Client: What surface does this antibody Fv cover? The target is a plasmid stabilization system protein from Gammaproteobacteria: MRFEYSFAFRDQLHDRFYYLARHIGQIATQELLDSFIAGFEGRVNGHPESTPLCIEAADLGFTTYHDYVDPKLQLRAIYRFSESEGIVYPLLFLSTKQSIRQALIQYCLRQ

The starting design is: VH: QVQLQESGPGLVAPSQSLSITCTVSGFSLTSYSVNWVRQPPGKGLEWLGMINKRGQTAYNSALKSRLSISKDNSKSQVFLKMNSLHTDDTARYYCARTGNLALDYWGQGTTLTVSS VL: DIVLTQSPASLSASVGETVTITCRASGNVGKLLAWYQQKQGKSPQLLVYYADTLQDGVPSRFSGSGSGTQYSLKINSLQPDDFGSYYCQHLLNYPRTFGGGTKLEIK

Predicted structure:
Amino acid sequence: MRFEYSFAFRDQLHDRFYYLARHIGQIATQELLDSFIAGFEGRVNGHPESTPLCIEAADLGFTTYHDYVDPKLQLRAIYRFSESEGIVYPLLFLSTKQSIRQALIQYCLRQ
Amino acid sequence: QVQLQESGPGLVAPSQSLSITCTVSGFSLTSYSVNWVRQPPGKGLEWLGMINKRGQTAYNSALKSRLSISKDNSKSQVFLKMNSLHTDDTARYYCARTGNLALDYWGQGTTLTVSS
Amino acid sequence: DIVLTQSPASLSASVGETVTITCRASGNVGKLLAWYQQKQGKSPQLLVYYADTLQDGVPSRFSGSGSGTQYSLKINSLQPDDFGSYYCQHLLNYPRTFGGGTKLEIK
Repeated sequence: MRFEYSFAFRDQLHDRFYYLARHIGQIATQELLDSFIAGFEGRVNGHPESTPLCIEAADLGFTTYHDYVDPKLQLRAIYRFSESEGIVYPLLFLSTKQSIRQALIQYCLRQ
Repeated sequence: QVQLQESGPGLVAPSQSLSITCTVSGFSLTSYSVNWVRQPPGKGLEWLGMINKRGQTAYNSALKSRLSISKDNSKSQVFLKMNSLHTDDTARYYCARTGNLALDYWGQGTTLTVSS
Repeated sequence: DIVLTQSPASLSASVGETVTITCRASGNVGKLLAWYQQKQGKSPQLLVYYADTLQDGVPSRFSGSGSGTQYSLKINSLQPDDFGSYYCQHLLNYPRTFGGGTKLEIK
């Protein structure tokens, strides 16, 4: 299964990297974020629709988006799956403390 | 099956250098970090350092001037080098894999004795 | 560097008793703390990761708890096979130091 990460996701990952690196150093930060991505891809690669639907996305009319959460890392990925293409499209990378709704609105305004 | 096995010289004279090899199987060094840990006779565990899947390293703060960790992904081997050995470096040396942010699999260890 | 202080350094207990070992960190480690068991003459074995999650195959009489700087390992209904040394380790940043160990002797 292929993963095609949005620019928004990559920018958010980059911002999180620099935030965490100031607190735990660059190497530990890279390892933590690598672990999140591996867990996300591992869960989604076999069962891309096994995570809950993203309620905030559905409220905005986007009914096919899912919410993956790693509760130990307190990080999440908002993504959709295209069955016809066999591609997962991760849209947003957030902490569990960030507003999904505000992040989705901001993403839509930049399109 | 995940396995790690250490091999080293057993006995080395002071001031010389040590090279220990960790051979792994059942997982790839491109996917997991490997750590070195030592235990002097009758004492506790001391973390020495690690090399991660990206080849980045970190070391024990007190020992880092004497330590070097490297790997060969194609041979499934991780190497520990320690220079300027002292008798205080006498210990059992382990390699261990990082999984779920813990050392989930350990080798049996190899004993190093530093003695004239 | 984060220093881990284990208490007690040693203890004796009888089969069937419940014991608790503590690990205090010099700074907040965010539940990134593991517990290991080392039986005499053997390699360490992972018991608990992320402060409270049991490694597969570990008996349920072992449990971990804690947050911030204070962590504990509890062993219910102590068995003869449980004697040996116990170590905590933090995995927040580098170096990933160990505690000094706790030797558990069965009476």

Consultant: It covers a helical stretch, with nonpolar I24, I27 and A28 beside acidic E31 and D34, and a loop bearing K72 and L73. Target residues have no prefix, while H: and L: mark the binder's heavy and light chains, each numbered sequentially. All structures and binding effects here are computed from modelled interfaces, not measured.

Client: Is the variant with R to N at position H:54 predicted to bind more strongly?

Consultant: No, it appears to bind more weakly. H:R54, in CDR-H2, lies against Q30 and forms a salt bridge with D34. The variant has no reliable pose, but asparagine is probably too short to serve both.

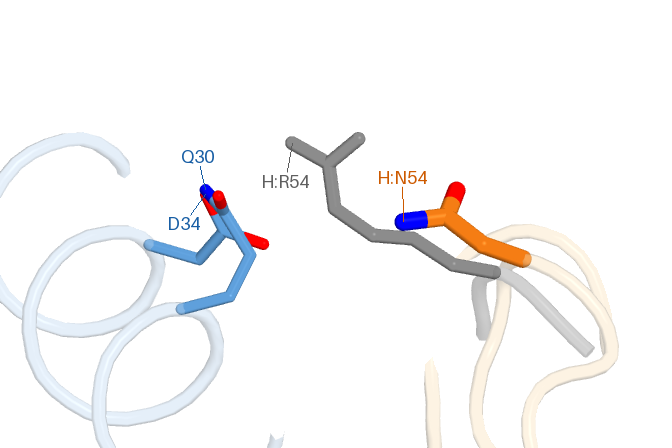
R to N at position H:54 beside Q30 and D34, with the old side chain gray, the new one orange and target residues blue. Each close-up shows one of several predicted models, with close polar atoms joined by dashes; the text follows the consensus of the predictions, so the two can differ.

Client: Tell me whether R to S at position H:54 raises, lowers or preserves binding.

Consultant: It lowers predicted binding. The pose is again uncertain, and serine is shorter still, which suggests that reach matters here.

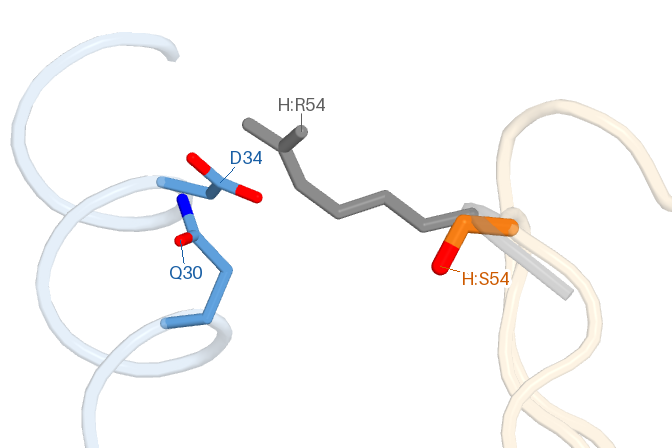
R to S at position H:54, with Q30 and D34.

Client: Could R to K at position H:54, with L to Y at position L:92, weaken the interaction?

Consultant: Yes, it likely weakens it greatly. Lysine keeps the charge that suits D34, though with different geometry, and tyrosine adds bulk where L:L92 rests on I24. With no dependable pose, neither edit can be singled out.

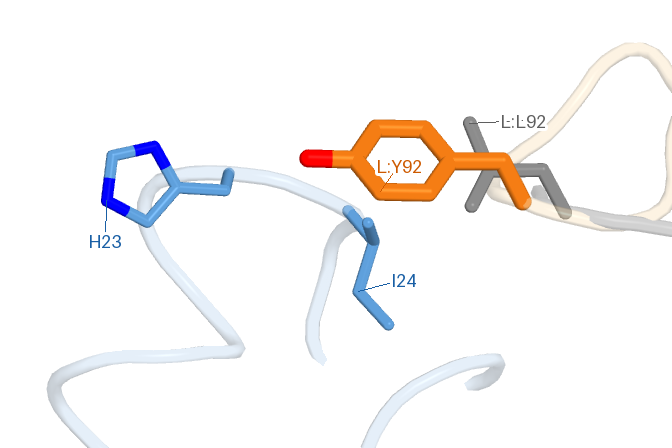
L to Y at position L:92, with target residues H23 and I24.

Client: Would R to S at position H:54, D to S at position L:52 and T to N at position L:53 change binding?

Consultant: Yes, predicted binding is much weaker. The arginine's bridge to D34 is given up again. In CDR-L2, L:D52 has no steady contact and L:T53 only grazes K72, so their contacts don't explain the larger drop, and the variant's placement is unresolved.

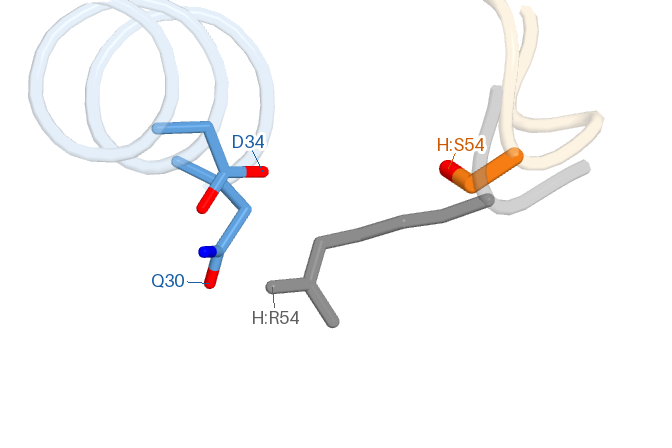
R to S at position H:54, shown against Q30 and D34.

Client: With Q to F at position H:56, would the binder hold on more firmly?

Consultant: No, far less firmly in the prediction. H:Q56 leans on I27. A ring might seem a good partner for isoleucine, but no convincing pose emerges. Perhaps it is too rigid and bulky for a spot that flexible glutamine fits.

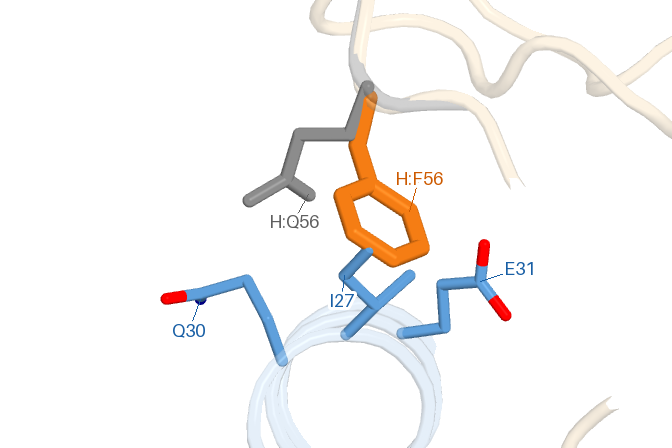
Q to F at position H:56, laid onto the earlier pose, with I27, Q30 and E31.

Client: Are R to S at position H:54, T to A at position H:57 and Y to K at position L:94 predicted to strengthen binding?

Consultant: No, it appears much weaker, and the pose is unreliable. H:T57 merely brushes I27, but L:Y94, in CDR-L3, covers I27, A28 and E31 and hydrogen-bonds to E31. Losing that ring plausibly adds to the cost of serine at H:54.

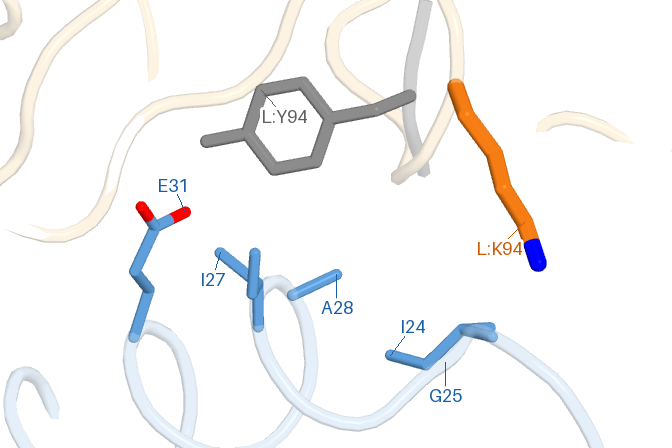
Y to K at position L:94, laid onto the earlier pose, with I24, G25, I27, A28 and E31.

Client: Do K to Q at position H:53, Y to L at position L:50 and Y to R at position L:94 raise, lower or preserve binding?

Consultant: They lower it sharply in the model, leaving no trustworthy pose. H:K53 sits against D34, and L:Y50 rests on K72 and hydrogen-bonds to its backbone. The blame can't be divided, but this round and the previous one hint that positive charge near E31 can't replace the ring of L:Y94.

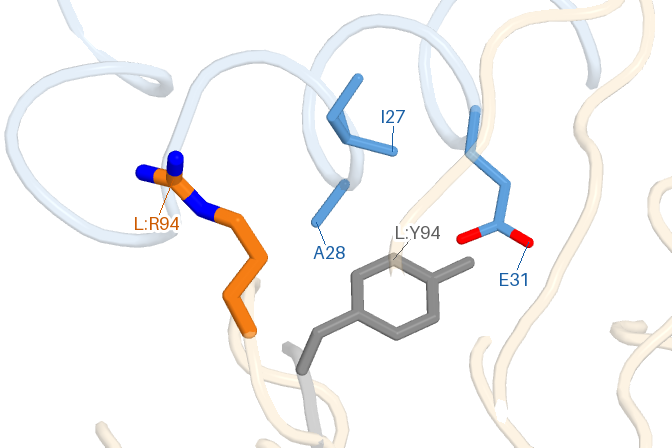
Y to R at position L:94, with I27, A28 and E31.

Client: Could N to K at position L:93 weaken the interaction?

Consultant: Unlikely; it is predicted to strengthen it, and this variant becomes the current lead. Both side chains lie against I24, so the contacts don't explain the gain. Lysine's longer hydrocarbon stem may suit isoleucine better.

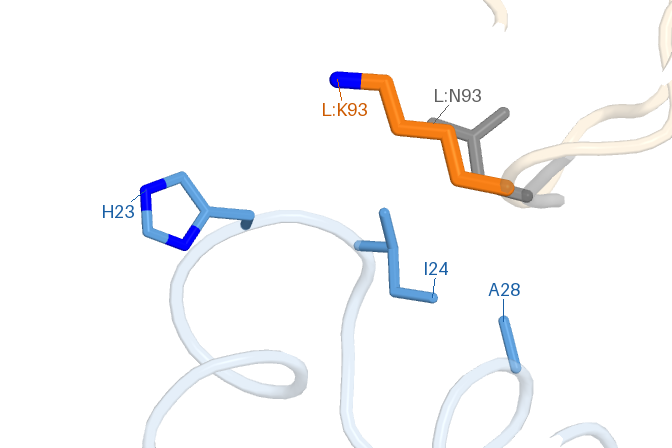
N to K at position L:93, with target residues H23, I24 and A28.

Client: Would G to H at position H:99, with Y to S at position L:50, bind any differently from the current lead?

Consultant: Yes, more strongly by prediction, so both carry forward. H:99, in CDR-H3, has no steady contact before or after. L:S50 still touches K72 but lacks the tyrosine's hydrogen bond, and H:N52 loses its packing against E31. These contacts don't account for the improvement, and neither edit can be credited alone.

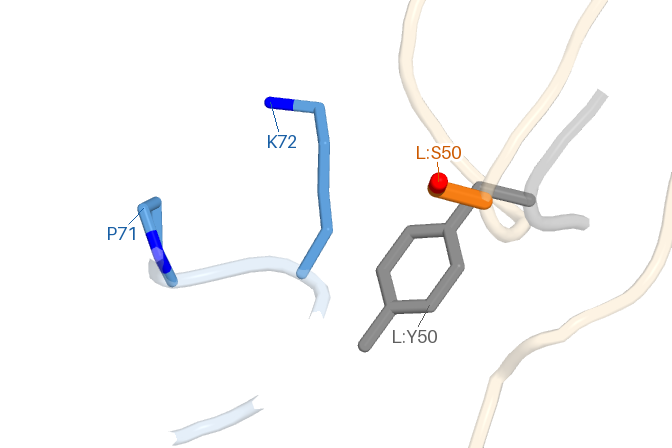
Y to S at position L:50, with P71 and K72.

Client: Would L to F at position L:32 give a firmer hold?

Consultant: No, the predicted hold is about as firm, so the current lead stays. In CDR-L1, L:L32 only skims the target's L32, K72 and L73. Phenylalanine settles against both target leucines, but that added contact brings no clear benefit.

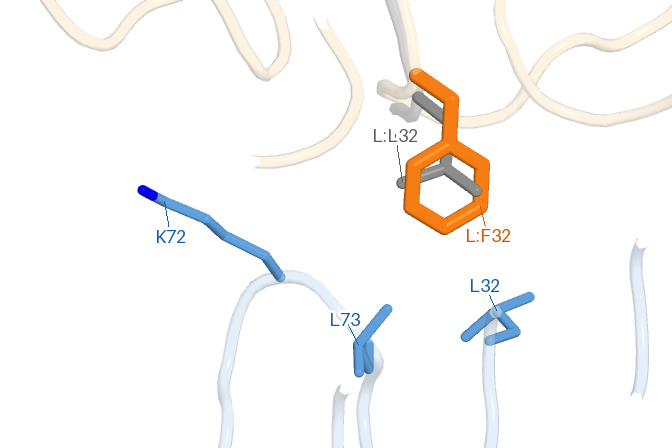
L to F at position L:32, with the target's L32, K72 and L73.

Client: Is the variant with T to D at position L:53 predicted to bind more strongly?

Consultant: Yes, it appears to, and it becomes the current lead. Threonine hardly reaches K72, whereas aspartate forms a salt bridge with it, and L:S50 gains a backbone hydrogen bond to K72 too. Pairing the lysine with an opposite charge is the likely benefit.

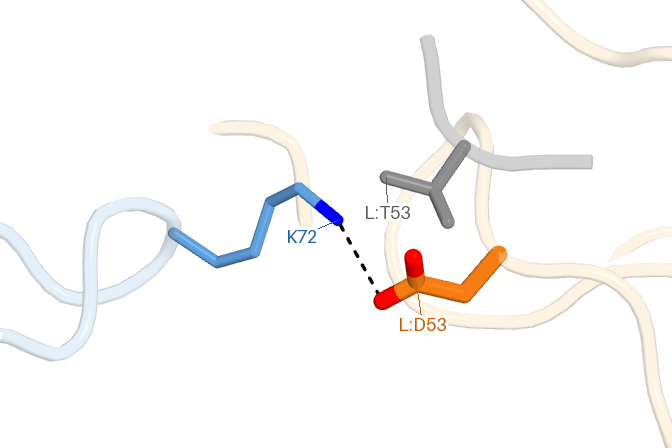
T to D at position L:53, with K72.

Client: Does S to L at position L:50 raise, lower or preserve binding?

Consultant: It lowers predicted binding. Serine's packing and hydrogen bond with K72 vanish, and the binder shifts. H:Y32, H:K53 and H:H99 pick up contacts with A38, D34 and S35, respectively. But H:N52 loses its hydrogen bond to E31, H:Q56 leaves I27, and a salt bridge that L:D52 makes with K72 in the current lead breaks. Branched, nonpolar leucine may suit this charged corner less than hydroxyl-bearing serine or tyrosine.

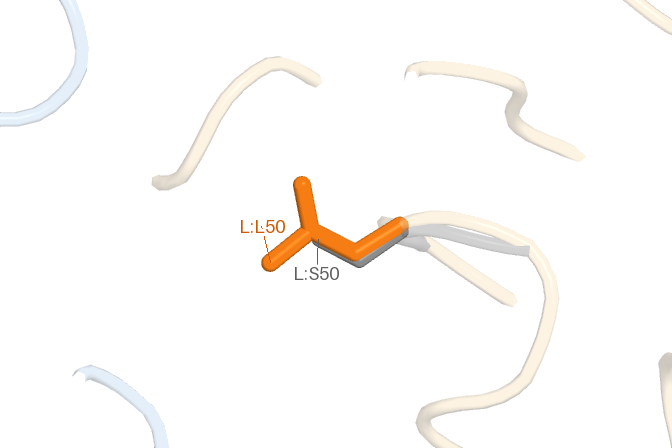
S to L at position L:50, with the old binder laid onto the new pose and no target residue close enough to draw.

Client: Could G to D at position L:30, with D to Q at position L:53, weaken the interaction?

Consultant: Yes, it likely weakens it severely. Neutral glutamine gives up the salt bridge to K72, and L:S50 loses hold of that lysine too. The acid at L:30, where glycine just grazes K72, finds no steady partner. Although the edits come together, this suggests the charge's placement matters.

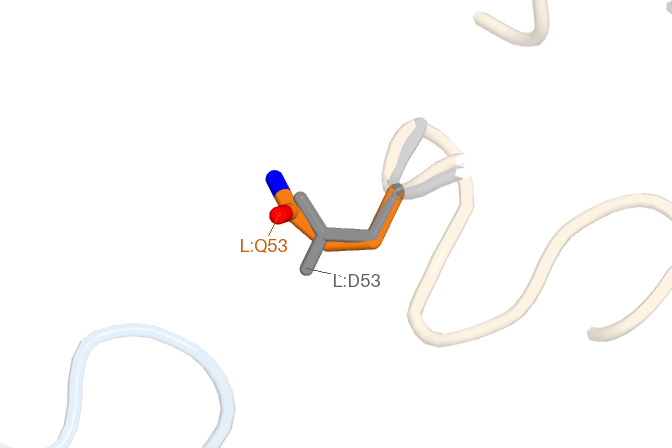
D to Q at position L:53, with the old binder laid onto the new pose and no target residue close enough to draw.

Client: Would N to S at position H:52, R to Y at position H:54 and K to L at position L:31 change binding?

Consultant: Yes, predicted binding is stronger, and all three enter the current lead. H:Y54 keeps the contact with Q30 and swaps the salt bridge to D34 for a hydrogen bond, so reach may matter more than charge. H:S52 drops the hydrogen bond to E31, but H:S33 supplies one, while H:M50 packs against I27 and H:L101 against E31. L:L31 touches K72 as lysine does, without placing like charges together. No edit can claim the gain alone.

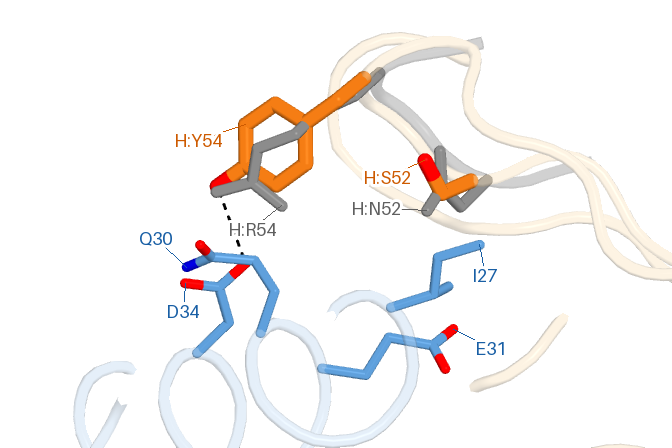
R to Y at position H:54 and N to S at position H:52, with I27, Q30, E31 and D34.

Client: In this lead, would L to F at position L:32 give a firmer hold?

Consultant: No, a less firm one is predicted. Leucine now rests on L73 already. Phenylalanine does the same, but H:L101 loses contact with E31 and S35, perhaps nudged by the ring. An edit that is neutral in one background can be costly in another.

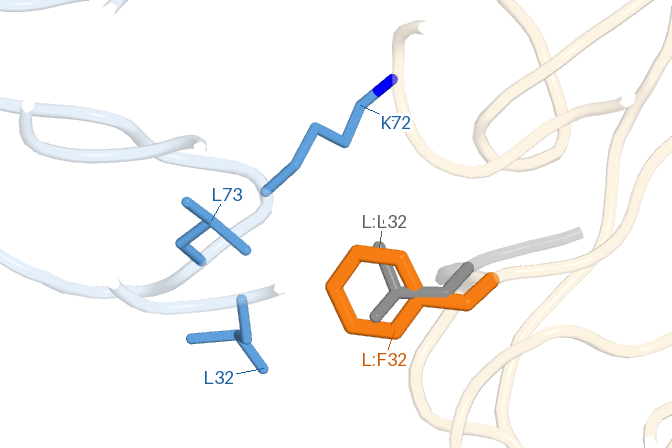
L to F at position L:32, shown against the target's L32, K72 and L73.

Client: Are L to I at position L:32, S to W at position L:50 and D to Q at position L:52 predicted to strengthen binding?

Consultant: No, it appears far weaker, with no reliable pose. The edits reshape the side chain on L73, replace the serine against K72 with a bulky ring, and remove one of the two acids bridging to K72. Any could contribute.

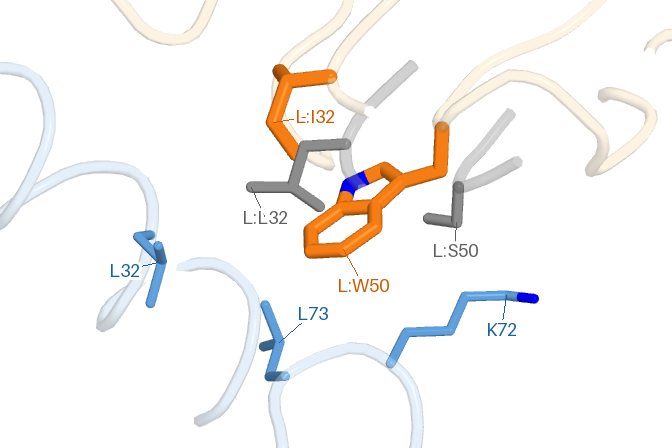
S to W at position L:50 and L to I at position L:32, with the target's L32, K72 and L73.

Client: Do N to E at position H:100 and G to Q at position L:30 raise, lower or preserve binding?

Consultant: They roughly preserve predicted binding, so the current lead stays. Before and after, H:100 only brushes S35 and L:30 only brushes K72, which fits their being peripheral.

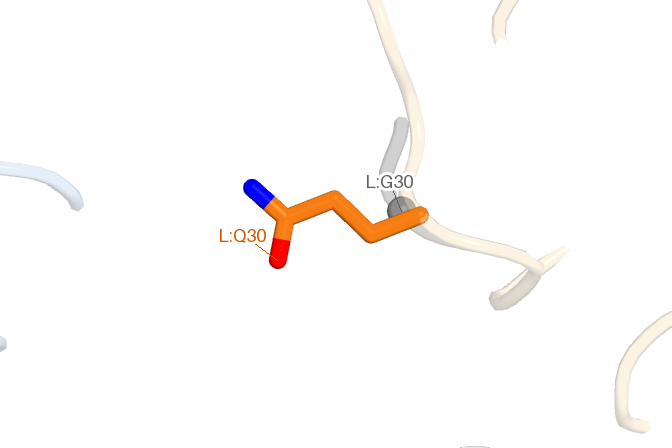
G to Q at position L:30, with no target residue close enough to draw.

Client: Which design comes out best overall?

Consultant: The one carrying H:S52, H:Y54, H:H99, L:L31, L:S50, L:D53 and L:K93. It is predicted to bind far better than the start, with a confidently modelled interface: VH: QVQLQESGPGLVAPSQSLSITCTVSGFSLTSYSVNWVRQPPGKGLEWLGMISKYGQTAYNSALKSRLSISKDNSKSQVFLKMNSLHTDDTARYYCARTHNLALDYWGQGTTLTVSS VL: DIVLTQSPASLSASVGETVTITCRASGNVGLLLAWYQQKQGKSPQLLVYSADDLQDGVPSRFSGSGSGTQYSLKINSLQPDDFGSYYCQHLLKYPRTFGGGTKLEIK

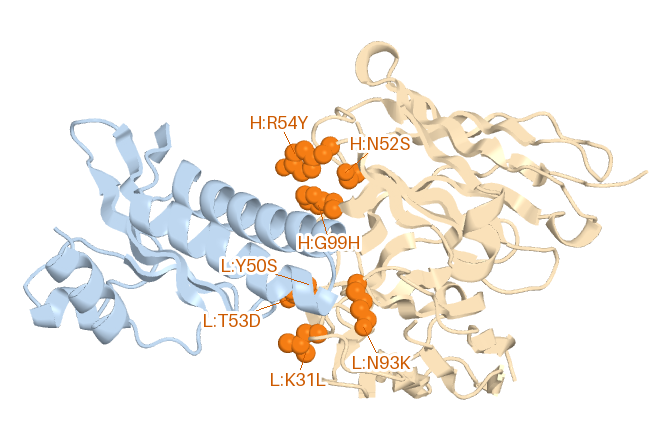
The final complex, with the target pale blue, the binder pale orange and side chains that differ from the start as orange spheres.

Client: What does this target want from a binder?

Consultant: Along the helix, the predictions favor hydrocarbon against I24, I27 and A28, supplied by L:L92, the stem of L:K93, H:M50 and the ring of L:Y94, with H:Q56 alongside. The acids take polar partners: L:Y94, L:R96 and H:S33 for E31, and H:K53 for D34. H:54 does best with a long side chain, tyrosine or arginine, that spans Q30 and D34.

At the loop, they favor aspartates at L:52 and L:53 bridging to K72, with L:S50 and L:L31 beside it and L:L32 on L73. They disfavor short side chains at H:54, phenylalanine at H:56, leucine at L:50, and phenylalanine at L:32 once leucine packs there. On the weaker evidence of combined edits, they also argue against trading L:Y94 for a basic residue or removing either acid beside K72.